The target is a chitinase from Oikopleura dioica, possibly a single domain of it.

Target sequence: MKVLALCGTVALSQTTGEVFETTTVNPFPHDPVAMQFCESGCAGTDYEDPAGHCFDGFYPYPDECSKYIVCWDGGLFGDAFDCAGGLVWNQRYFICDWPYNLSEDHPCYSS

Starting nanobody (VHH), numbered sequentially along the chain: QVQLQESGGGLVQAGGSLRLSCAASGNTSSINIMGWYRQAPGKEREFVAAIFYYGGAFYADSVKGRFTISRDNAKNTVYLQMNSLKPEDTAVYYCASEGGQYWGQGTQVTVSS

Computed backbone of the complex, before any changes:
């Protein structure tokens, strides 16, 4: 099915024209901080793609140790996720982790 | 509470293929992200692949083009199809969910050459 973004209905945002009417469309509102980060927050770093977005992948959430960002669809979308109680995002391993597993100079480190 | 159980590991010659499975049970309606990590002896754990509930997938550069992650939401199961295996892929492979909130016990993959 090729679904256009013509009417602003649920599905009509994809550049290649495939919008799945079942379970392939993320039904939840995107986090505005994550959306902005994936769009331009990787500028000047090795994570910047040729379009100026972040490469798809995992990233730290700005100023919050217990959250992380996932950029996807060529960095056009960003979503935020919480680490479970007491855990912080470990960007080195792409995992929610205990604070004592971070490097001791990391701002989210705690022994 | 979510429990994760890996299967499908084993011994395979270089160039071969394996398919790992990770079955999730418990309160699976709260799981948004499932992924695979691996740890070789004497090495740090590394990210392999992850998949969202809507099918978006991400890969480490070292496996891109050779490994494919997929999921079957009706079975609460994630698969890792590993092709063109190399000796450096030898590791214990762990299934994880929600960025590491839940972990399986691991399945050994050994690639001989």
């Amino acid at each position: 099915m090729k679904v256009l973004a013509l009417c602003g209905t649920v599905a009509l945002s994809q550049t290649t024209g495939e919008v799945f009417e079942t379970t392939t469309v993320n039904p939840f509102p995107h986090d505005p901080v994550a959306m902005q980060f994936c769009e331009s927050g990787c500028a000047g770093t090795d994570y910047e793609d040729p379009a100026g977005h972040c490469f798809d992948g995992f990233y730290p959430y700005p100023d919050e140790c217990s959250k992380y960002i996932v950029c996807w669809d060529g960095g056009l979308f960003g979503d935020a996720f919480d680490c479970a109680g007491g855990l912080v995002w470990n960007q080195r391993y792409f995992i929610c982790d205990w604070p004592y597993n971070l490097s001791e100079d990391h701002p989210c480190y705690s022994s | 509470q979510v429990q994760l159980q890996e299967s499908g590991g084993g011994l395979v010659q270089a160039g071969g293929s394996l398919r790992l499975s990770c079955a999730a049970s418990g309160n699976t309606s709260s799981i948004n992200i499932m992924g695979w990590y691996r740890q070789a002896p004497g090495k740090e754990r590394e990210f392999v692949a992850a998949i969202f509930y809507y099918g978006g997938a991400f890969y480490a550069d070292s496996v891109k083009g050779r490994f494919t992650i997929s999921r079957d939401n009706a079975k609460n199961t994630v698969y890792l199809q590993m092709n063109s295996l190399k000796p450096e892929d030898t590791a214990v492979y762990y299934c994880a969910s929600e960025g590491g909130q839940y972990w399986g016990q691991g399945t050994q993959v050994t690639v001989s050459s």

All structures and binding effects described here are computational predictions, not measurements.

The first mutant combines A50R and Y53V in CDR2 and is computed to be strongly unfavorable. In the starting design, Ala50 rests against the target's Phe58 and Tyr53 against its Phe28. The mutant has no reliable pose. A long, charged arginine may fit poorly where a methyl group meets an aromatic ring, but the loss of the tyrosine could also contribute.

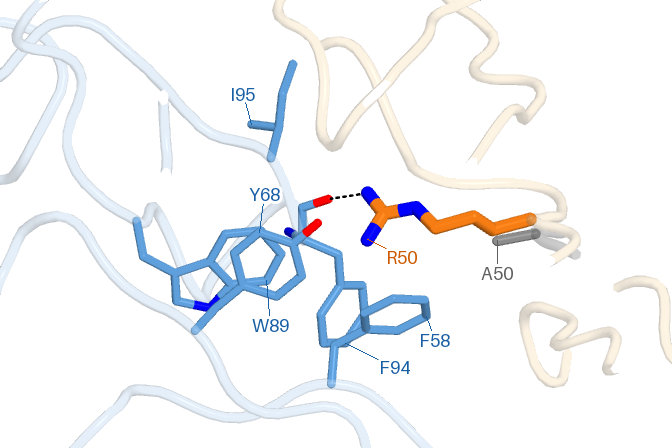
A50R near target Phe58, Tyr68 and Phe94, with the old side chain gray, the new one orange and target residues blue. Only one of the repeated predictions is pictured each time, with dashes for its possible hydrogen bonds; the discussion ignores those that don't recur across predictions.

Y54S with F58G, also in CDR2, is far inferior to the starting design by the score. Binder Tyr54 lies on target Trp72, while the binder's own Phe58 covers target Asp56, Gly57, Val70 and Trp72. Removing both rings probably strips away much of the buried surface, and the binder can no longer be placed with confidence.

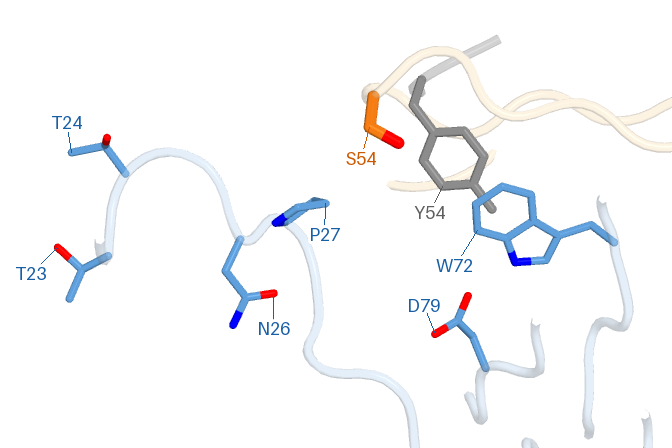
Y54S near target Asn26, Trp72 and Asp79.

Y54R alone is computed to be about neutral, so the starting design remains the incumbent. In a shifted pose, the arginine keeps the tyrosine's contact with target Trp72 and also reaches Phe28. Its long chain and flat guanidinium group can lie against an aromatic face, which may let it stand in for a ring.

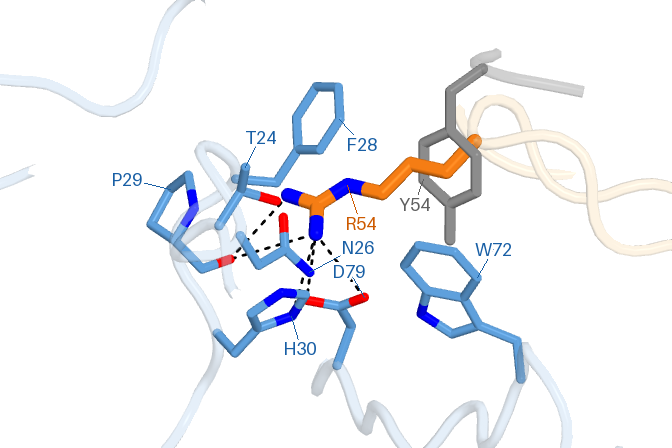
Y54R near target Phe28, Trp72 and Asp79.

Pairing N32Y in CDR1 with G56S in CDR2 is expected to enhance affinity, and this mutant becomes the incumbent. Asn32 contacts target Phe81, whereas Tyr32 meets both Phe81 and Phe28. Ser56 only grazes target Trp72 and Asp73, where glycine has no persistent contact. As the pose shifts, framework Arg45 gains target Ile95 and binder Phe58 leaves Trp72. The added aromatic packing is a plausible source of the gain, though the substitutions are not tested separately.

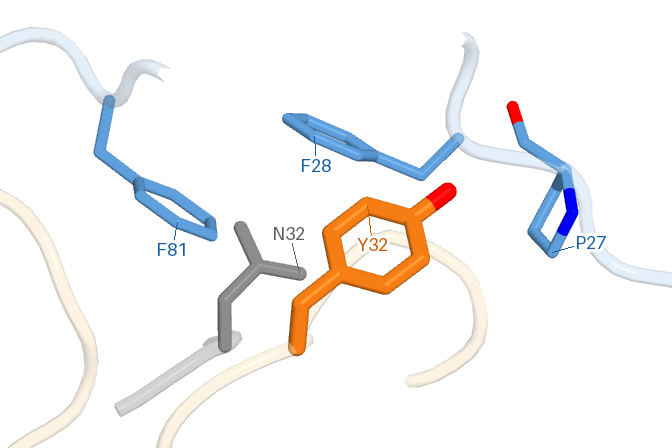
N32Y near target Pro27, Phe28 and Phe81.

G100F in CDR3 is inferior to the incumbent by the score. Gly100 has no lasting contact with the target, and the new ring reaches target Phe58, so the contacts do not explain the decline. The loop may depend on the backbone freedom of glycine.

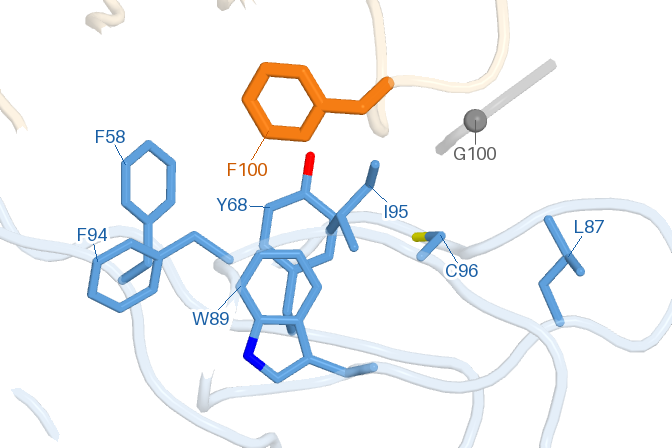
G100F near target Phe58, Trp89 and Phe94.

Together, Y32Q in CDR1 and F52W in CDR2 are expected to reduce affinity. Gln32 retains the tyrosine's partners, target Phe28 and Phe81. Trp52 keeps the phenylalanine's contacts with target Trp72 and Phe81, exchanging Asp79 for Asn26 and Val70. The pose moves, pulling binder Ile33 off Phe81 and Arg45 off Ile95. The larger indole may displace the binder, or glutamine may cover its aromatic neighbors less well than tyrosine.

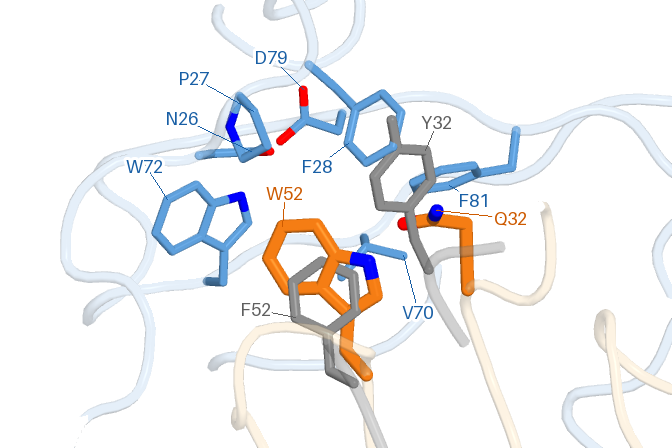
F52W and Y32Q near target Phe28, Val70, Trp72 and Phe81.

The mutant carrying Y32K in CDR1 and E98R in CDR3 is computed to be highly unfavorable. In the incumbent, Tyr32 sits against target Phe28 and Phe81, and Glu98 brushes Tyr68 and Phe81. No dependable pose emerges after the change. Placing positive charges beside this aromatic patch may carry a desolvation cost, although neither substitution can be singled out.

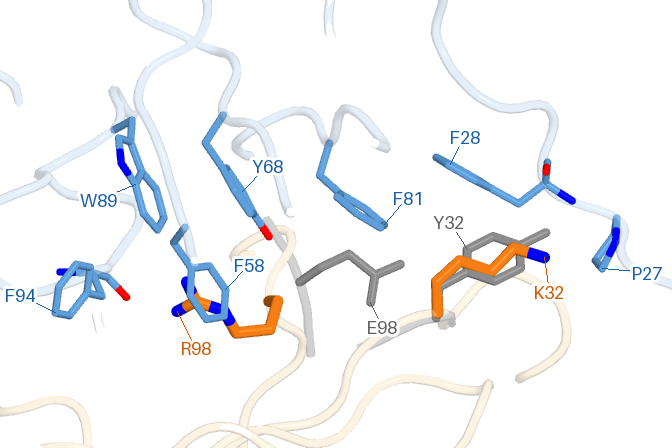
E98R and Y32K near target Phe28, Tyr68 and Phe81, with the mutant laid onto the earlier design's pose.

With Y54S and F58N in CDR2, affinity is expected to fall sharply. The incumbent's Tyr54 contacts target Phe20 and Trp72 and hydrogen-bonds to Asn26, while its Phe58 spans target Asp56, Gly57, Phe58 and Val70. The mutant's placement is again uncertain. Small polar side chains seem unable to replace this pair of rings, but the cost cannot be divided between the positions.

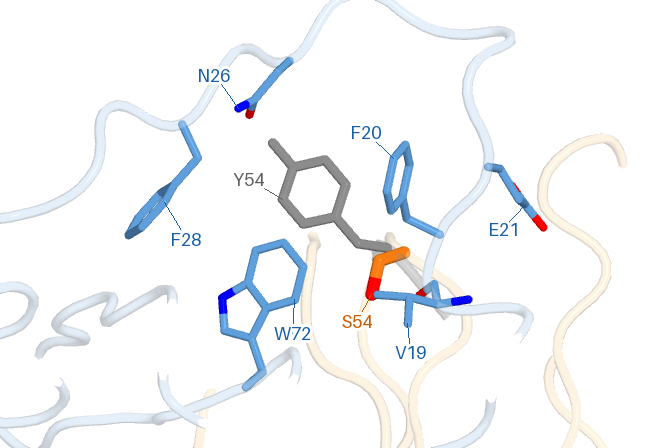
Y54S near target Phe20, Asn26 and Trp72, with the mutant laid onto the earlier design's pose.

Y53N in CDR2 plus Q101L in CDR3 is computed to be unfavorable. Tyr53 has no consistent target contact in this incumbent, and Gln101 touches target Ala84. The mutant yields no trustworthy pose, and those sparse contacts do not explain why.

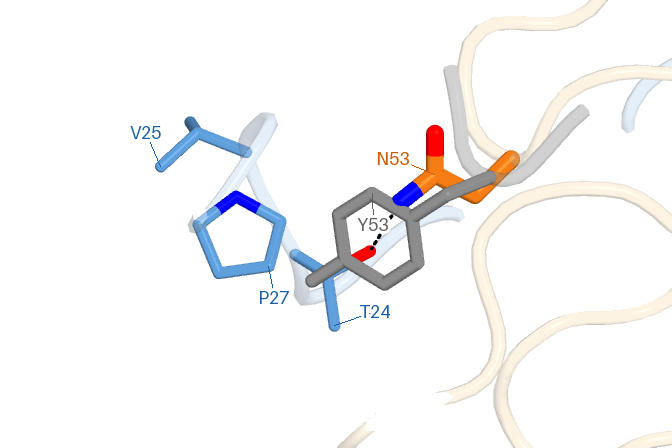
Y53N near target Thr24, Val25 and Pro27.

When Y53N is instead combined with G99Y in CDR3, the mutant is markedly inferior by the score. Gly99 lies just within reach of target Tyr68 and Cys96, and Tyr53 again has no regular partner to lose. The model cannot settle on a pose. A rigid ring at 99 may be hard to accommodate, but Y53N could account for part of the loss.

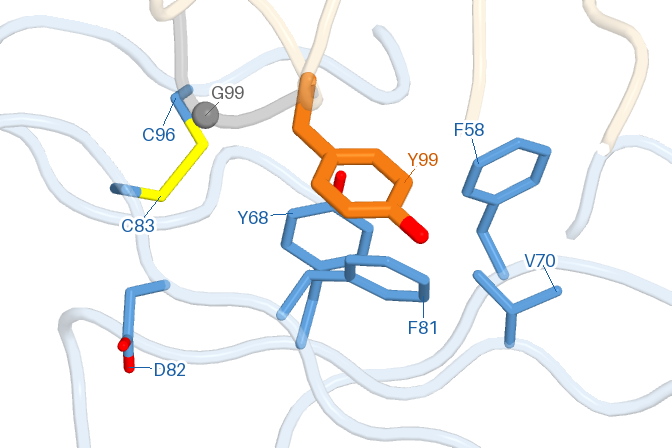
G99Y near target Phe58, Tyr68 and Cys96, with the mutant laid onto the earlier design's pose.

G99L on its own is computed to be favorable and is carried forward. Where glycine only skims the surface, leucine nestles against target Phe58, Tyr68 and Trp89, and its backbone hydrogen-bonds to that of Cys96. The pose shifts, and binder Arg45 gives up target Ile95. A branched aliphatic side chain appears to fill this aromatic pocket while letting the backbones pair.

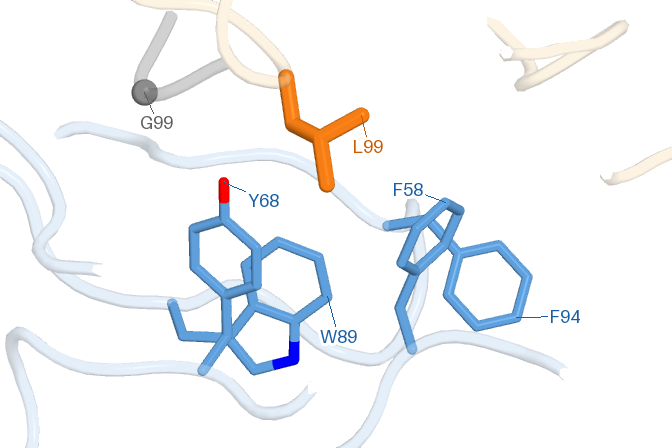
G99L near target Phe58, Tyr68 and Trp89, with the old binder laid onto the new pose.

I33G in CDR1 with A50E in CDR2 is expected to reduce affinity greatly. Gly33 loses the isoleucine's contacts with target Tyr68 and Phe81, and Glu50 takes the alanine's place against target Phe58. In the altered pose, binder Tyr32 hydrogen-bonds to Tyr68, and Phe52 leaves Trp72 for target Phe58 and Val70. Both the vacated space and a carboxylate against a nonpolar ring are plausible penalties.

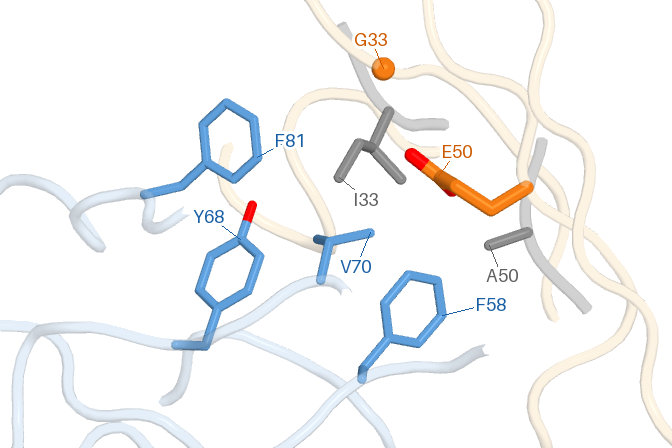
I33G and A50E near target Phe58, Tyr68, Val70 and Phe81.

Introducing F52Y in CDR2 and L99W in CDR3 gives a mutant far inferior by the score. Tyr52 keeps target Trp72 and Phe81, adds Val70 and hydrogen-bonds to Asn26 and Asp79. Trp99 keeps the leucine's aromatic partners, adds Phe94 and Ile95 and hydrogen-bonds to Tyr68, but loses the backbone bond to Cys96. The binder shifts: its Ile33 gains target Phe58 and its Ser56 bonds to Asp56, while its Phe47 and Ala50 lift off target Phe58 and its own Phe58 leaves Val70. The bulkier side chains may prop the interface open at a cost their new contacts cannot repay.

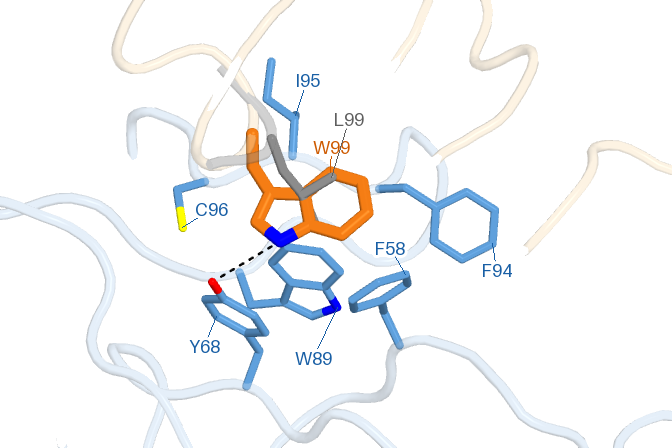
L99W near target Phe58, Tyr68, Trp89 and Cys96, with the old binder laid onto the new pose.

G100R in CDR3 is computed to be strongly unfavorable. Gly100 makes only glancing contact with target Ile95, while arginine leans on it and forms a salt bridge with Asp97. These contacts do not account for the result. Since phenylalanine also fares poorly here, glycine's flexibility or small size probably matters more than anything these side chains add.

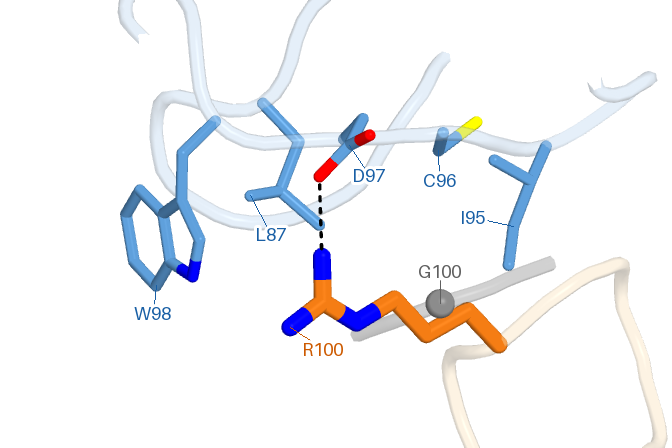
G100R near target Ile95, Cys96 and Asp97.

Y54R, this time with A57T in CDR2, is superior by the score and replaces the incumbent. Tyr54 contacts target Phe28 and Trp72, of which arginine keeps only Trp72. Thr57 lightly touches target Ser13 and Thr15, whereas alanine has no stable contact. The pose changes, and Ser29 in CDR1 gains hydrogen bonds to target Thr22 and Thr23, including a backbone pairing with Thr23. Y54R alone is neutral in the starting design, so the gain may come from Thr57, from the combination or from the changed background.

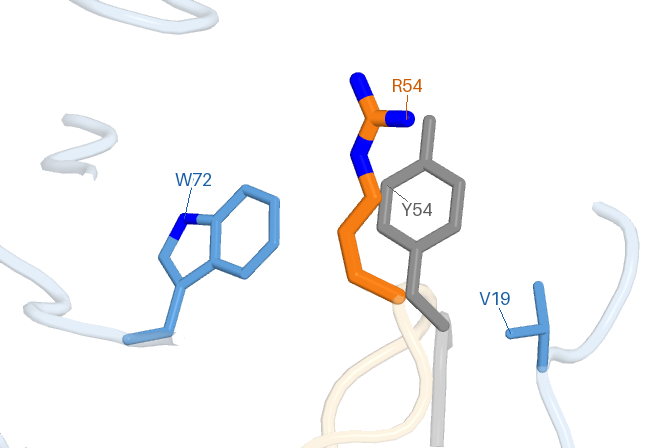
Y54R near target Val19 and Trp72, with the old binder laid onto the new pose.

Y32M in CDR1 is expected to reduce affinity. In the incumbent, Tyr32 hydrogen-bonds to the backbone of target Thr24, Val25 and Asn26 and lies against Thr24, Asn26 and Phe81. Methionine retains only Phe81, and binder Ser29 loses its bonds to Thr22 and Thr23 as the pose moves. This single substitution suggests that hydrophobicity is not enough at 32, where tyrosine also helps hold the target's loop against CDR1.

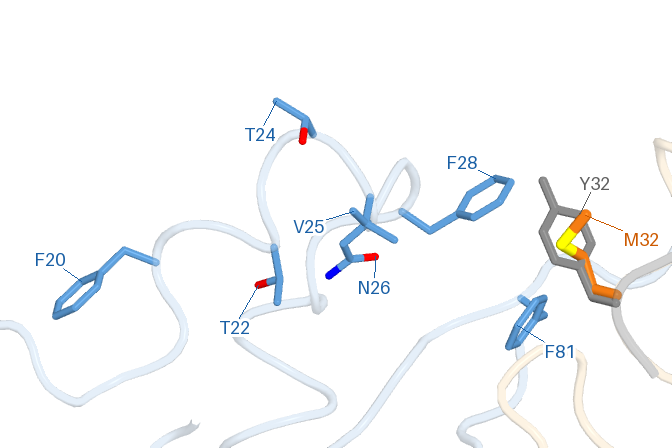
Y32M near target Thr24, Val25, Asn26 and Phe81.

The best design overall carries N32Y, Y54R, G56S, A57T and G99L. It is far superior to the starting design by the score, and its interface is predicted with confidence.

Final sequence: QVQLQESGGGLVQAGGSLRLSCAASGNTSSIYIMGWYRQAPGKEREFVAAIFYRGSTFYADSVKGRFTISRDNAKNTVYLQMNSLKPEDTAVYYCASELGQYWGQGTQVTVSS

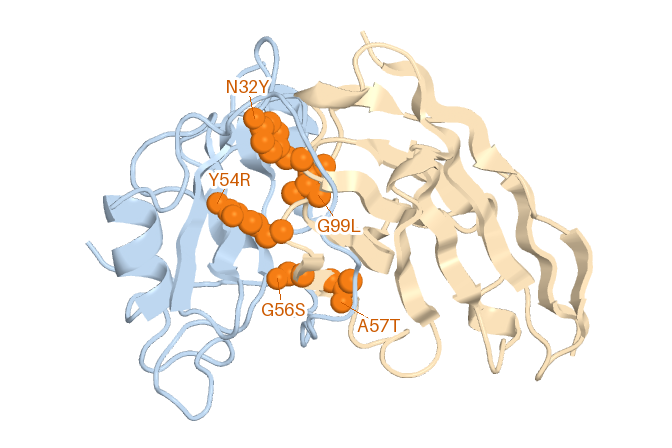
The whole final complex, with the target pale blue, the binder pale orange and the side chains that differ from the start as orange spheres.

The predictions favor a binder that covers the aromatic residues on this target's strands with closely fitting, mostly nonpolar side chains. The clearest preferences are leucine at binder position 99, packed among target Phe58, Tyr68 and Trp89 with its backbone paired to Cys96, and tyrosine at 32, which meets Phe81 and bonds to the backbone from Thr24 to Asn26. Binder Ile33 covers Tyr68, Ala50 fits against target Phe58, and the phenylalanines at 52 and 58 both reach Val70. Position 54 accepts tyrosine or arginine against Trp72. Framework Tyr37, Phe47 and Trp103 hold target Phe94 and Ile95, while binder Ser29 and Tyr53 pair with the loop backbone at Thr23 and Phe20.

The predictions also favor keeping glycine at 100, where neither phenylalanine nor arginine is tolerated. On the weaker evidence of paired substitutions, they argue against charge at 50, positive charges at 32 and 98, glycine at 33, larger rings at 52, aromatics at 99, replacing Tyr53, and shrinking 54 and 58 together. An added hydrogen bond or salt bridge is not expected to help by itself if it disturbs the fit around it.